# A minibinder against phosphoglycerate mutase

The target was a 2,3-diphosphoglycerate-dependent phosphoglycerate mutase from Chloroflexota.

Target sequence: MLARVERRVTRLLLTRHGQTVANVEGRFCGHSETELTPLGREQARALGRRLAGTRIDACYTSDLGRAIATARLALGERGIAPVPRAELRERHYGAWELEREEDVRRRDPQRFAQMEAEDPAWQPPGGETTTMVRVRTFAALREIAAAHPGGTVLVVGHGTMLNCLVSMVLGMPETHVFRFDVRHCALFEVEERNGRLAVVRMNDAAHLDGLG

Starting binder sequence: MPEFLKELAKELGVTEEEFLKAVRENMSEKQFENAVKLSEEKTLRKFLKVLVAGYFGIDYSKFKDSFFYN

This is the structural model for those sequences.
């Protein structure tokens, strides 16, 4: 019998929740609740069809309703219960939560401009900086990977949360993080091997063709 | 950066036009400008390769430069 250190690849399949009413209305949502639209539910089902041939051993979500609902629709009848985690929440937008982006731009143009410029000091009043989101989401992802060595885990989160995670895995300095569009229910994949992480799939929306 | 983008498109087996389309589908002009302004070139190269590979369904896990952290 061989005693050996096995190198295992843990697959983290990550996605953003489906479209919500707040997204359609152009509102910051953060830690506030909003419902999936009919399109958001279809996006989640399309993700489920995309993953039908893929082993999934466990599912974690943000504890926000839109993420849980997305996971349930994507998992369908697999018999996997999502495990909600507050650490996987979207950025807390503080005083900006549920406000229209247009209204915030008029009311607080200086902070809005800092957000658009990716200023590392930018913080919504009473909310989280980019660094705060990076630290908590990355720590949660490492905990999840460690709990499922060699497994395949579905993780349902949020736009800013996934952007921050990608920035950590790619080694971007805290002061030089940039944004890209994280599409609703697009597929991301991070592989973990021996404590090392790699982004191997980003923003893959092939299953979403034909959805509005 | 035209030569830079040509190299990446060649590495992925797509045309320059296909590469740029994938980038435009995933980043606004402002977001791309920020990425160029804020990134080291090697980080931006890896980011763009993974992004475009995902858009076209190319399996990036087989590329040797896929592991960054650690």
């Amino acid at each position: 019998m061989l005693a050996r250190v096995e190198r295992r690849v843990t697959r983290l399949l990550l996605t953003r929740h489906g479209q919500t009413v707040a997204n359609v209305e152009g509102r910051f949502c953060g830690h506030s609740e909003t419902e999936l639209t009919p399109l958001g539910r279809e996006q989640a089902r399309a993700l489920g069809r995309r993953l039908a041939g893929t082993r999934i051993d466990a599912c974690y979500t943000s504890d926000l309703g839109r993420a849980i609902a997305t996971a349930r629709l994507a998992l369908g009848e697999r018999g996997i219960a999502p495990v909600p985690r507050a650490e996987l929440r979207e950025r807390h937008y503080g005083a900006w939560e549920l406000e229209r982006e247009e209204d915030v731009r008029r009311r607080d143009p200086q902070r809005f401009a800092q957000m658009e410029a990716e200023d590392p000091a930018w913080q919504p009043p009473g909310g989280e900086t980019t660094t705060m989101v990076r630290v908590r989401t990355f720590a949660a992802l490492r905990e999840i990977a460690a709990a499922h060595p060699g497994g395949t885990v579905l993780v349902v989160g949020h736009g800013t949360m996934l952007n921050c995670l990608v920035s950590m895995v790619l080694g971007m300095p805290e002061t030089h993080v940039f944004r890209f569009d994280v599409r609703h229910c697009a597929l991301f994949e991070v592989e973990e091997r021996n404590g090392r992480l790699a982004v191997v799939r980003m923003n893959d929306a092939a299953h979403l063709d034909g959805l509005g | 950066m035209p030569e830079f983008l040509k190299e990446l498109a060649k590495e992925l087996g797509v045309t320059e036009e296909e590469f740029l389309k994938a980038v435009r589908e995933n980043m606004s002009e402002k977001q791309f400008e920020n990425a160029v302004k804020l990134s080291e070139e090697k980080t931006l190269r890896k980011f763009l390769k993974v992004l475009v590979a995902g858009y076209f369904g190319i399996d990036y896990s087989k590329f040797k430069d896929s592991f960054f952290y650690n």

All structures and outcomes here were computed, and none was confirmed by experiment.

## The binder's third helix and C-terminal loop

The first mutant had tyrosine in place of the binder's Leu38, which rested against the target's Glu118 and His176, and lysine in place of Phe67, which lay on the target's Ala198. Predicted binding was far weaker than for the starting design, and the binder could not be placed reliably. The ring may have crowded its site, or lysine may have suited a nonpolar contact poorly.

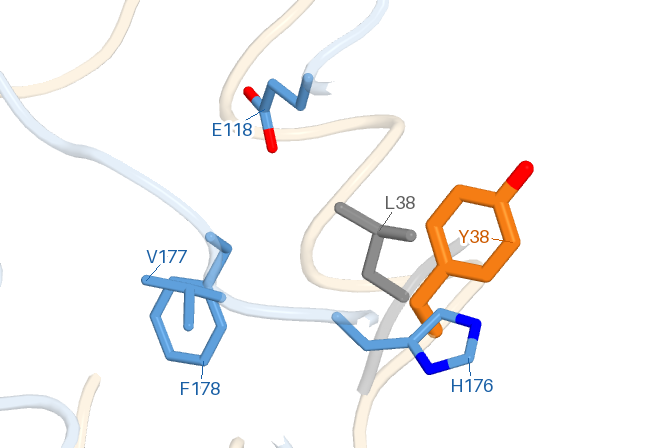
Tyrosine in place of Leu38 is shown with target Glu118, His176 and Phe178, the old side chain gray, the new orange and the target's residues blue. Here and below, any dashes link polar atoms that lie close in one sampled model; the text follows the consensus of the predictions, so the two can differ.

Next came glycine in place of Ser61, which touched the target's Val200, and arginine in place of Ser66, which had no lasting partner. Predicted affinity fell steeply, leaving the binding position uncertain. Glycine may have loosened the loop, though so few original contacts hardly explained the loss.

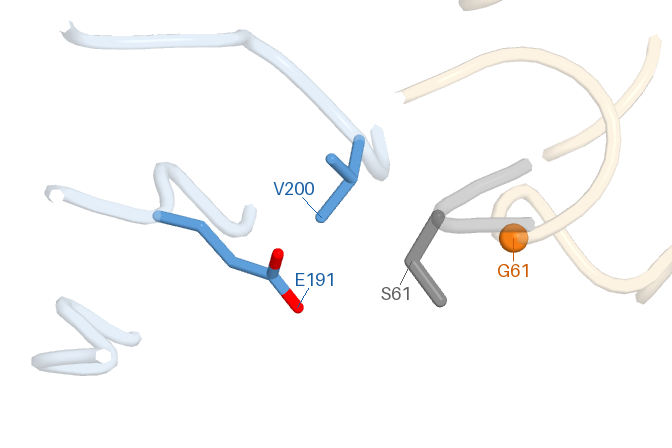
Glycine in place of Ser61 is overlaid on the earlier pose beside target Glu191 and Val200.

## Contacts with the target's Asp181 and Met202

The binder's Gln31 lay along the target's Arg179 and Phe180 and hydrogen-bonded to Asp181, while its Leu51 touched the target's Met202. With histidine in place of Gln31 and lysine in place of Leu51, predicted binding was much weaker. No dependable complex emerged. Burying a charge beside methionine was a plausible cost, as was losing the glutamine's hydrogen bond.

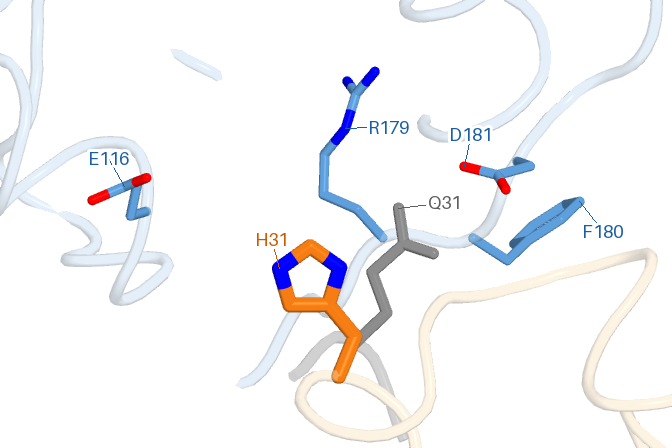
Histidine in place of Gln31 is overlaid on the earlier pose near target Arg179, Phe180 and Asp181.

Another mutant put tyrosine in place of Val50, which sat against the target's Val199 and Met202, and lysine in place of Gly54, which grazed Met202 and Asp204. Predicted affinity fell, and the binder adopted a different pose. There Tyr50 hydrogen-bonded to the target's Glu87, while Lys54 formed a salt bridge with the target's Glu143 but approached the like-charged Arg85. The larger side chains probably fitted the original site poorly.

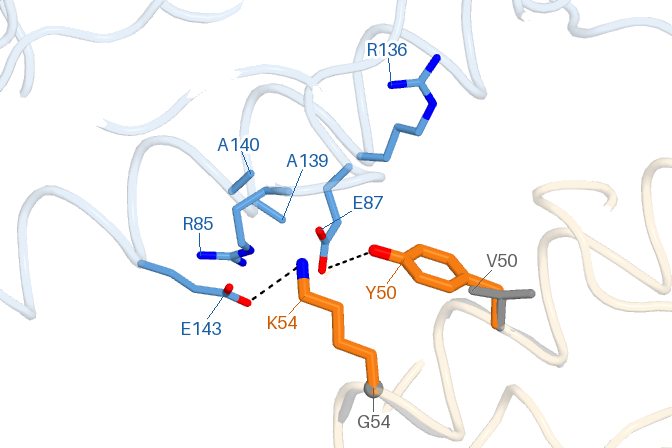
Tyrosine in place of Val50 and lysine in place of Gly54 are shown near target Arg85, Glu87 and Glu143, with the old binder overlaid on the new pose.

Lysine in place of Leu51, the neighbor of the target's Met202, was then paired with asparagine in place of the unengaged Ser66. Predicted binding was far weaker, with no trustworthy placement. Since both Lys51 mutants behaved this way, a charge on that hydrophobic surface was the likelier cause.

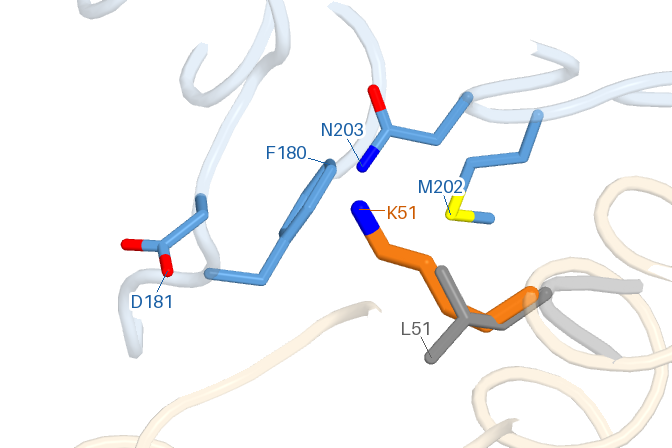
Lysine in place of Leu51 is overlaid on the earlier pose near target Phe180 and Met202.

## The target's strands and the loop around Phe180

The binder's Tyr60 and Phe68 touched the target's Val200 and Leu170, respectively. Leucine in place of each left predicted affinity essentially unchanged, and the starting design remained the best design so far. Leu60 only brushed the target's Val200, Leu68 skimmed Arg196 and Leu197, and the binder's Ser61 lost its contact. These loop contacts apparently contributed little.

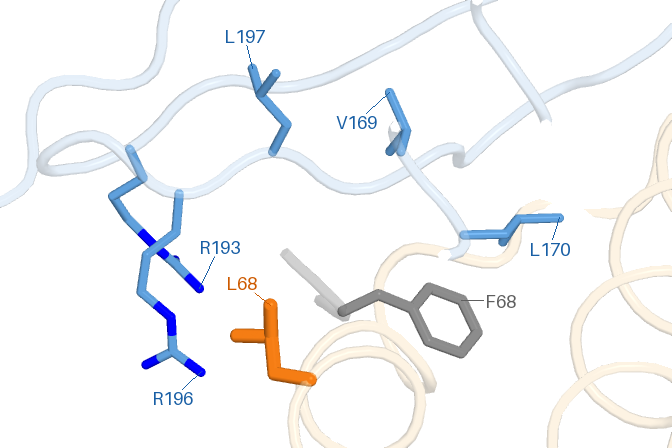
Leucine in place of Phe68 is shown with target Leu170, Arg196 and Leu197.

Isoleucine in place of Gln31, the partner of the target's Asp181, came with phenylalanine in place of Val50, beside the target's Val199 and Met202. A large fall in predicted affinity followed, and the pose was unresolved. Like tyrosine earlier, phenylalanine may have been too bulky at position 50, while isoleucine could not supply the hydrogen bond.

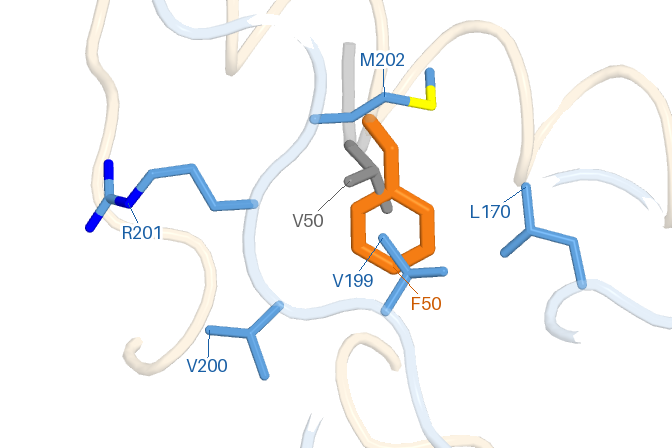
Phenylalanine in place of Val50 is shown with target Leu170, Val199 and Met202.

The binder's Asn34 hydrogen-bonded to the backbone of the target's Glu116 and touched Glu118, whereas its Tyr69 only grazed the target's Val169, Arg196 and Leu197. Alanine in place of Asn34 with phenylalanine in place of Tyr69 gave weaker predicted binding. Ala34 held no steady contact, and Phe69 made a backbone hydrogen bond with the target's Leu197. That gain perhaps failed to offset the lost asparagine contacts.

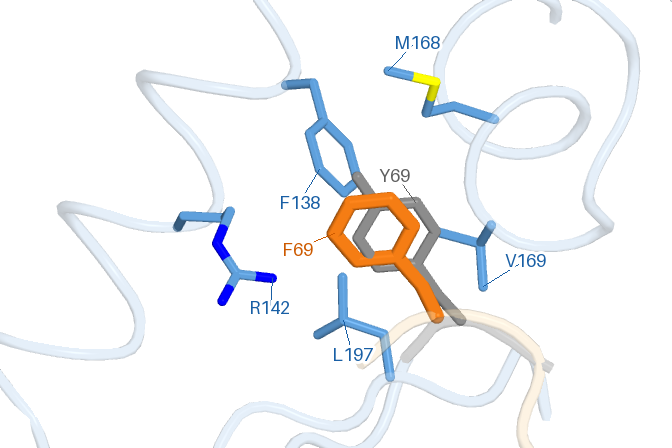
Phenylalanine in place of Tyr69 is shown with target Met168, Val169 and Leu197.

The binder's Asn26 shared a backbone hydrogen bond with the target's Asp181 and also bonded to Asn203. Aspartate in place of Asn26 was combined with glutamine in place of Asn70, which rested on the target's Arg196. Predicted affinity fell sharply, and no pose was convincing. Repulsion between the new aspartate and Asp181 was one likely reason.

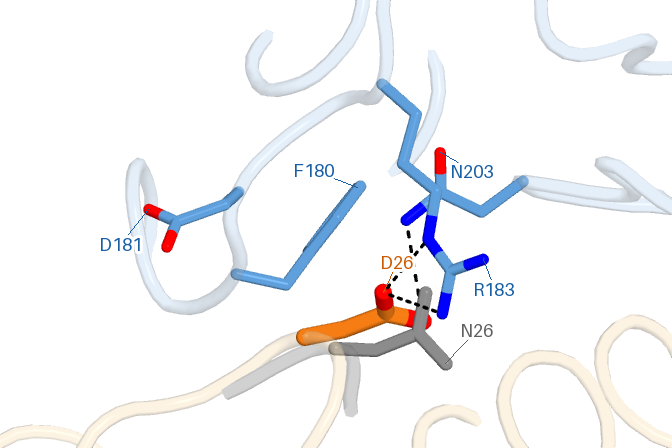
Aspartate in place of Asn26 is shown with target Asp181 and Asn203.

The following mutant carried glutamate in place of Gln31, next to the target's Asp181, and lysine in place of Phe67, over the target's Ala198. Its predicted binding was much weaker, without a settled position. Glutamate could have repelled Asp181, and lysine could have been unwelcome near the target's Arg193 and Arg196.

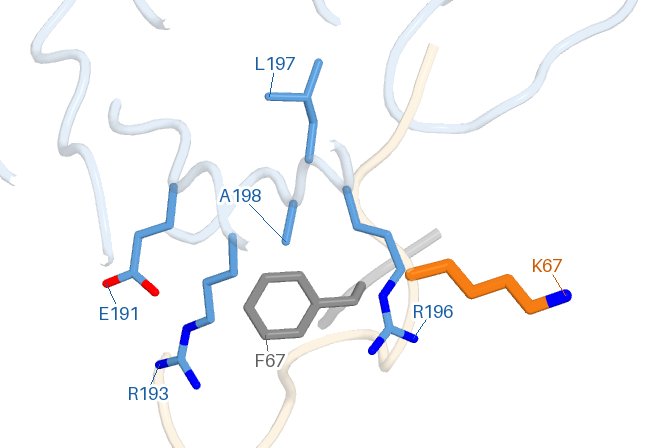
Lysine in place of Phe67 is overlaid on the earlier pose near target Arg193, Arg196 and Ala198.

## The hydrophobic patch at Val199 and its polar neighbors

Isoleucine in place of Asn26, which bonded to the target's Asp181 and Asn203, accompanied aspartate in place of Val50, which touched the target's Val199 and Met202. Predicted affinity dropped a long way, and the complex was poorly defined. The changes probably mismatched both sites, removing a polar group from one and putting a charge against the nonpolar other.

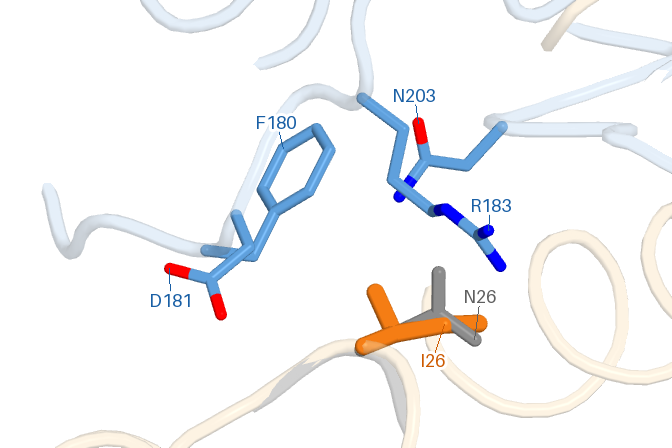
Isoleucine in place of Asn26 is overlaid on the earlier pose near target Asp181 and Asn203.

Leucine in place of Val50, at that same nonpolar site, was tried with methionine in place of Tyr69, a faint contact of the target's Val169, Arg196 and Leu197. Predicted binding was stronger, and this mutant became the best design so far. Leu50 kept the target's Val199 and Met202 and reached Val200, while Met69 found no regular partner. The binder's Phe68 gained the target's Arg193 and Ala198, and its Ser61 left Val200. Leucine plausibly filled the patch better, although its effect was not isolated.

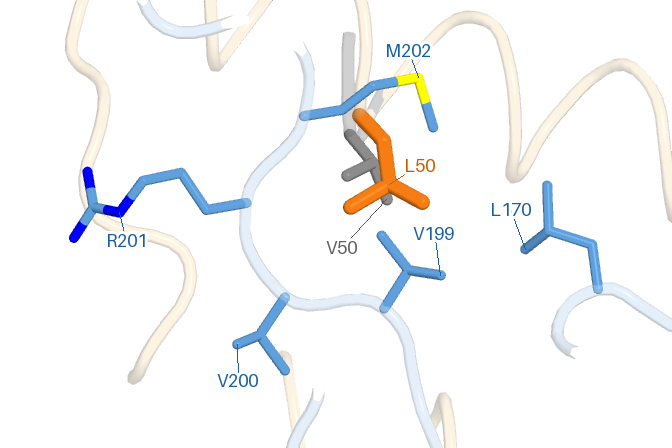
Leucine in place of Val50 is shown with target Val199, Val200 and Met202.

On this new background, Gln31 touched the target's Arg179 and bonded to Asp181. Lysine in place of Gln31, with glutamine in place of Leu50 at the hydrophobic patch, made predicted binding far weaker. The binder had no reliable pose. A polar amide at position 50 probably suited the patch poorly, and lysine may have been repelled by Arg179.

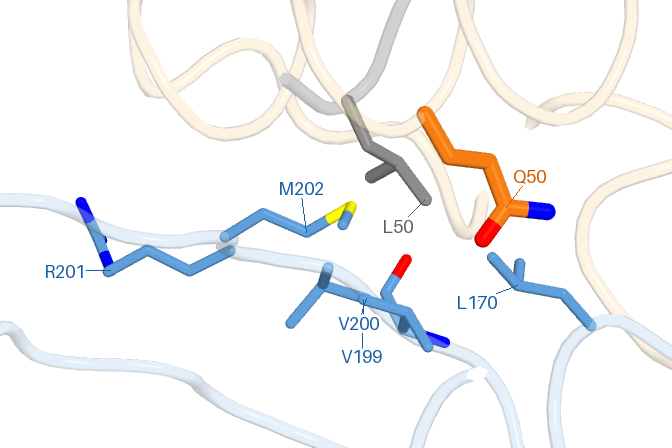
Glutamine in place of Leu50 is shown with target Val199, Val200 and Met202.

Leucine in place of Asn26, the partner of the target's Asp181 and Asn203, was joined by tryptophan in place of Tyr60, which lay on the target's Val200. Predicted affinity fell. Leu26 kept the backbone bond to Asp181 but lost the bond to Asn203, Trp60 scarcely reached Val200, and the binder's Asn34 let go of the target's Glu116 and Glu118. The missing amide at position 26 may have mattered, as every mutant lacking it fared worse.

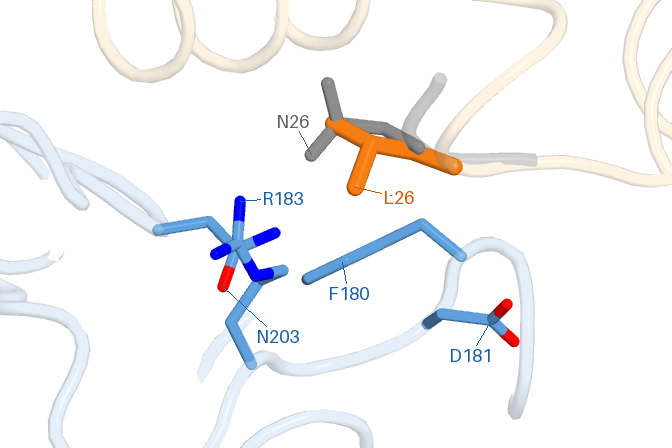
Leucine in place of Asn26 is shown with target Asp181 and Asn203.

## The target's Arg179 loop and Ala198 strand

Phenylalanine in place of Gln31, by the target's Arg179 and Asp181, came with leucine in place of Phe67, by then only lightly touching the target's Ala198, Val199 and Val200. Predicted binding was much weaker. Phe31 lay against the target's Glu118 and Arg179 without engaging Asp181, and Leu67 had no stable contact. The binder's Asn34 lost its partners, while its Phe47 gained the target's Met172. Losing Asp181 may have contributed, but the contacts did not fully explain the size of the fall.

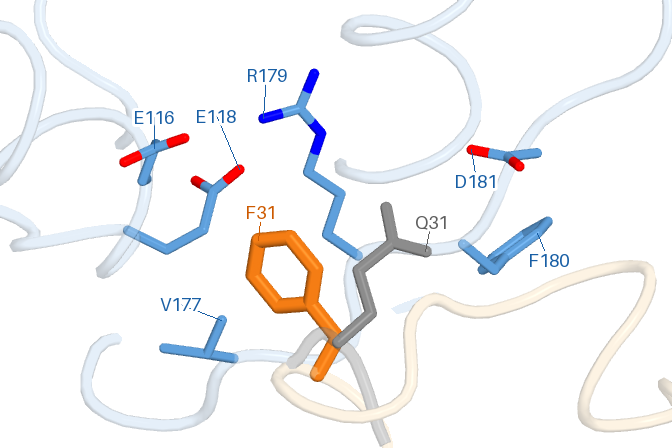
Phenylalanine in place of Gln31 is shown with target Glu118, Arg179 and Asp181.

The binder's Leu50 covered the target's Val199, Val200 and Met202, and its Lys64 sat near the like-charged target Arg193. With proline in place of Leu50 and glutamate in place of Lys64, predicted affinity fell heavily and no credible pose remained. Proline probably disrupted the binder's fourth helix, outweighing any benefit from the charge reversal.

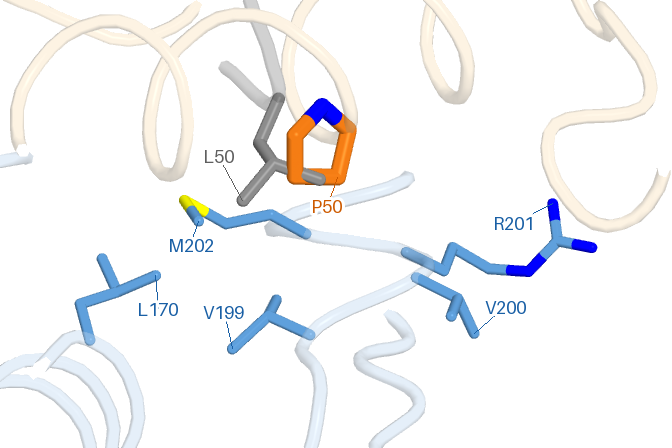
Proline in place of Leu50 is shown with target Val199, Val200 and Met202.

Tryptophan in place of Gln31, at the target's Arg179 and Asp181, was paired with tyrosine in place of the unengaged Met69. Predicted affinity rose, making this the best design so far. Trp31 spanned the target's Arg179, Phe180 and Asp181, and the restored Tyr69 took over the target's Ala198 from the binder's Phe68. The binder's Asn70 gained hydrogen bonds to the backbone of the target's Met168 and Leu197, while its Asn34 lost the earlier contacts. Tryptophan may have covered the loop more fully than phenylalanine had, but the better-anchored tail could equally have been responsible.

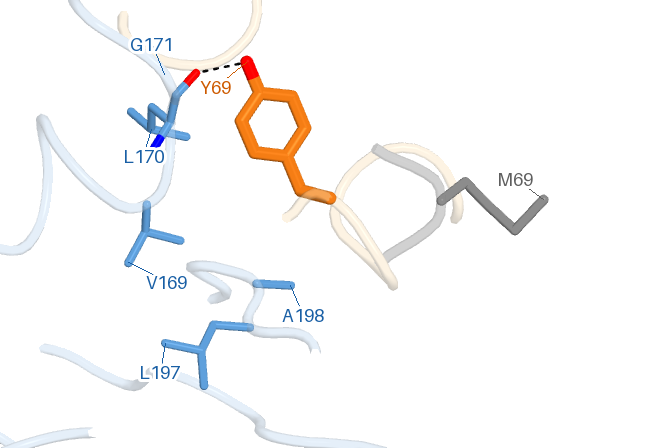
Tyrosine in place of Met69 is shown near target Leu197 and Ala198, with the old binder overlaid on the new pose.

A further mutant had phenylalanine in place of Lys30, which brushed the target's Glu116, and leucine in place of Phe47, which nestled among the target's Leu170, Phe178, Phe180 and Met202. Predicted binding was weaker. Phe30 made no lasting contact, and Leu47 no longer reached Phe180. The binder's Trp31 shifted from the target's Phe180 and Asp181 toward Ala117 and Glu118. The smaller leucine probably left the hydrophobic center underfilled.

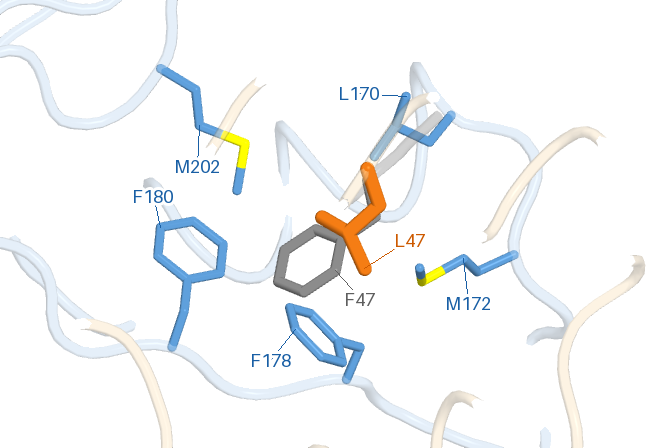
Leucine in place of Phe47 is shown with target Leu170, Phe178, Phe180 and Met202.

## The whole interface

The best design overall carried tryptophan in place of Gln31 and leucine in place of Val50, with position 69 back to tyrosine. Its predicted binding was far stronger than at the start, and its interface was modelled with confidence.

Final binder sequence: MPEFLKELAKELGVTEEEFLKAVRENMSEKWFENAVKLSEEKTLRKFLKLLVAGYFGIDYSKFKDSFFYN

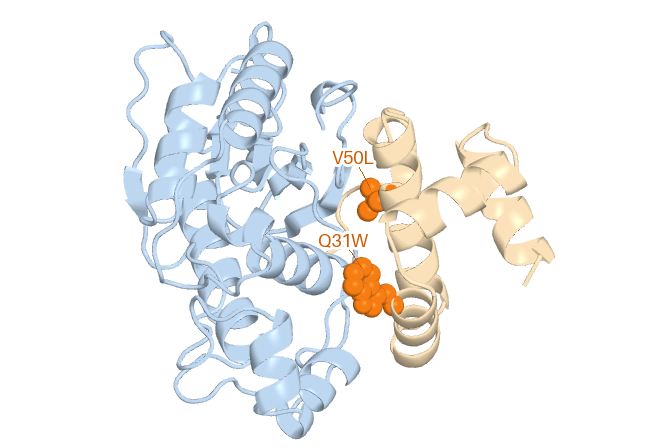
The final complex is shown with the target pale blue, the binder pale orange and the changed side chains, Trp31 and Leu50, as orange spheres.

The predictions favored nonpolar side chains over the target's Leu170, Phe178, Phe180, Val199, Val200 and Met202. The binder supplied an aromatic ring at position 47 and leucines at 50 and 51, flanked by Met27, Ala35 and Thr43. Along the target's Arg179 to Asp181, the favored arrangement was tryptophan at binder position 31 and asparagine at 26, hydrogen-bonded to Asp181 and Asn203. In the tail, Phe67 and Tyr69 lay on the target's strands and Asn70 bonded to its backbone, while positions 60 and 68 tolerated leucine.

Because changes came in pairs, each warning remained an inference. The predictions disfavored charged, polar, aromatic or proline side chains at binder position 50, lysine at 51 or 67, a smaller residue at 47, replacement of Asn26, and acidic groups beside the target's Asp181.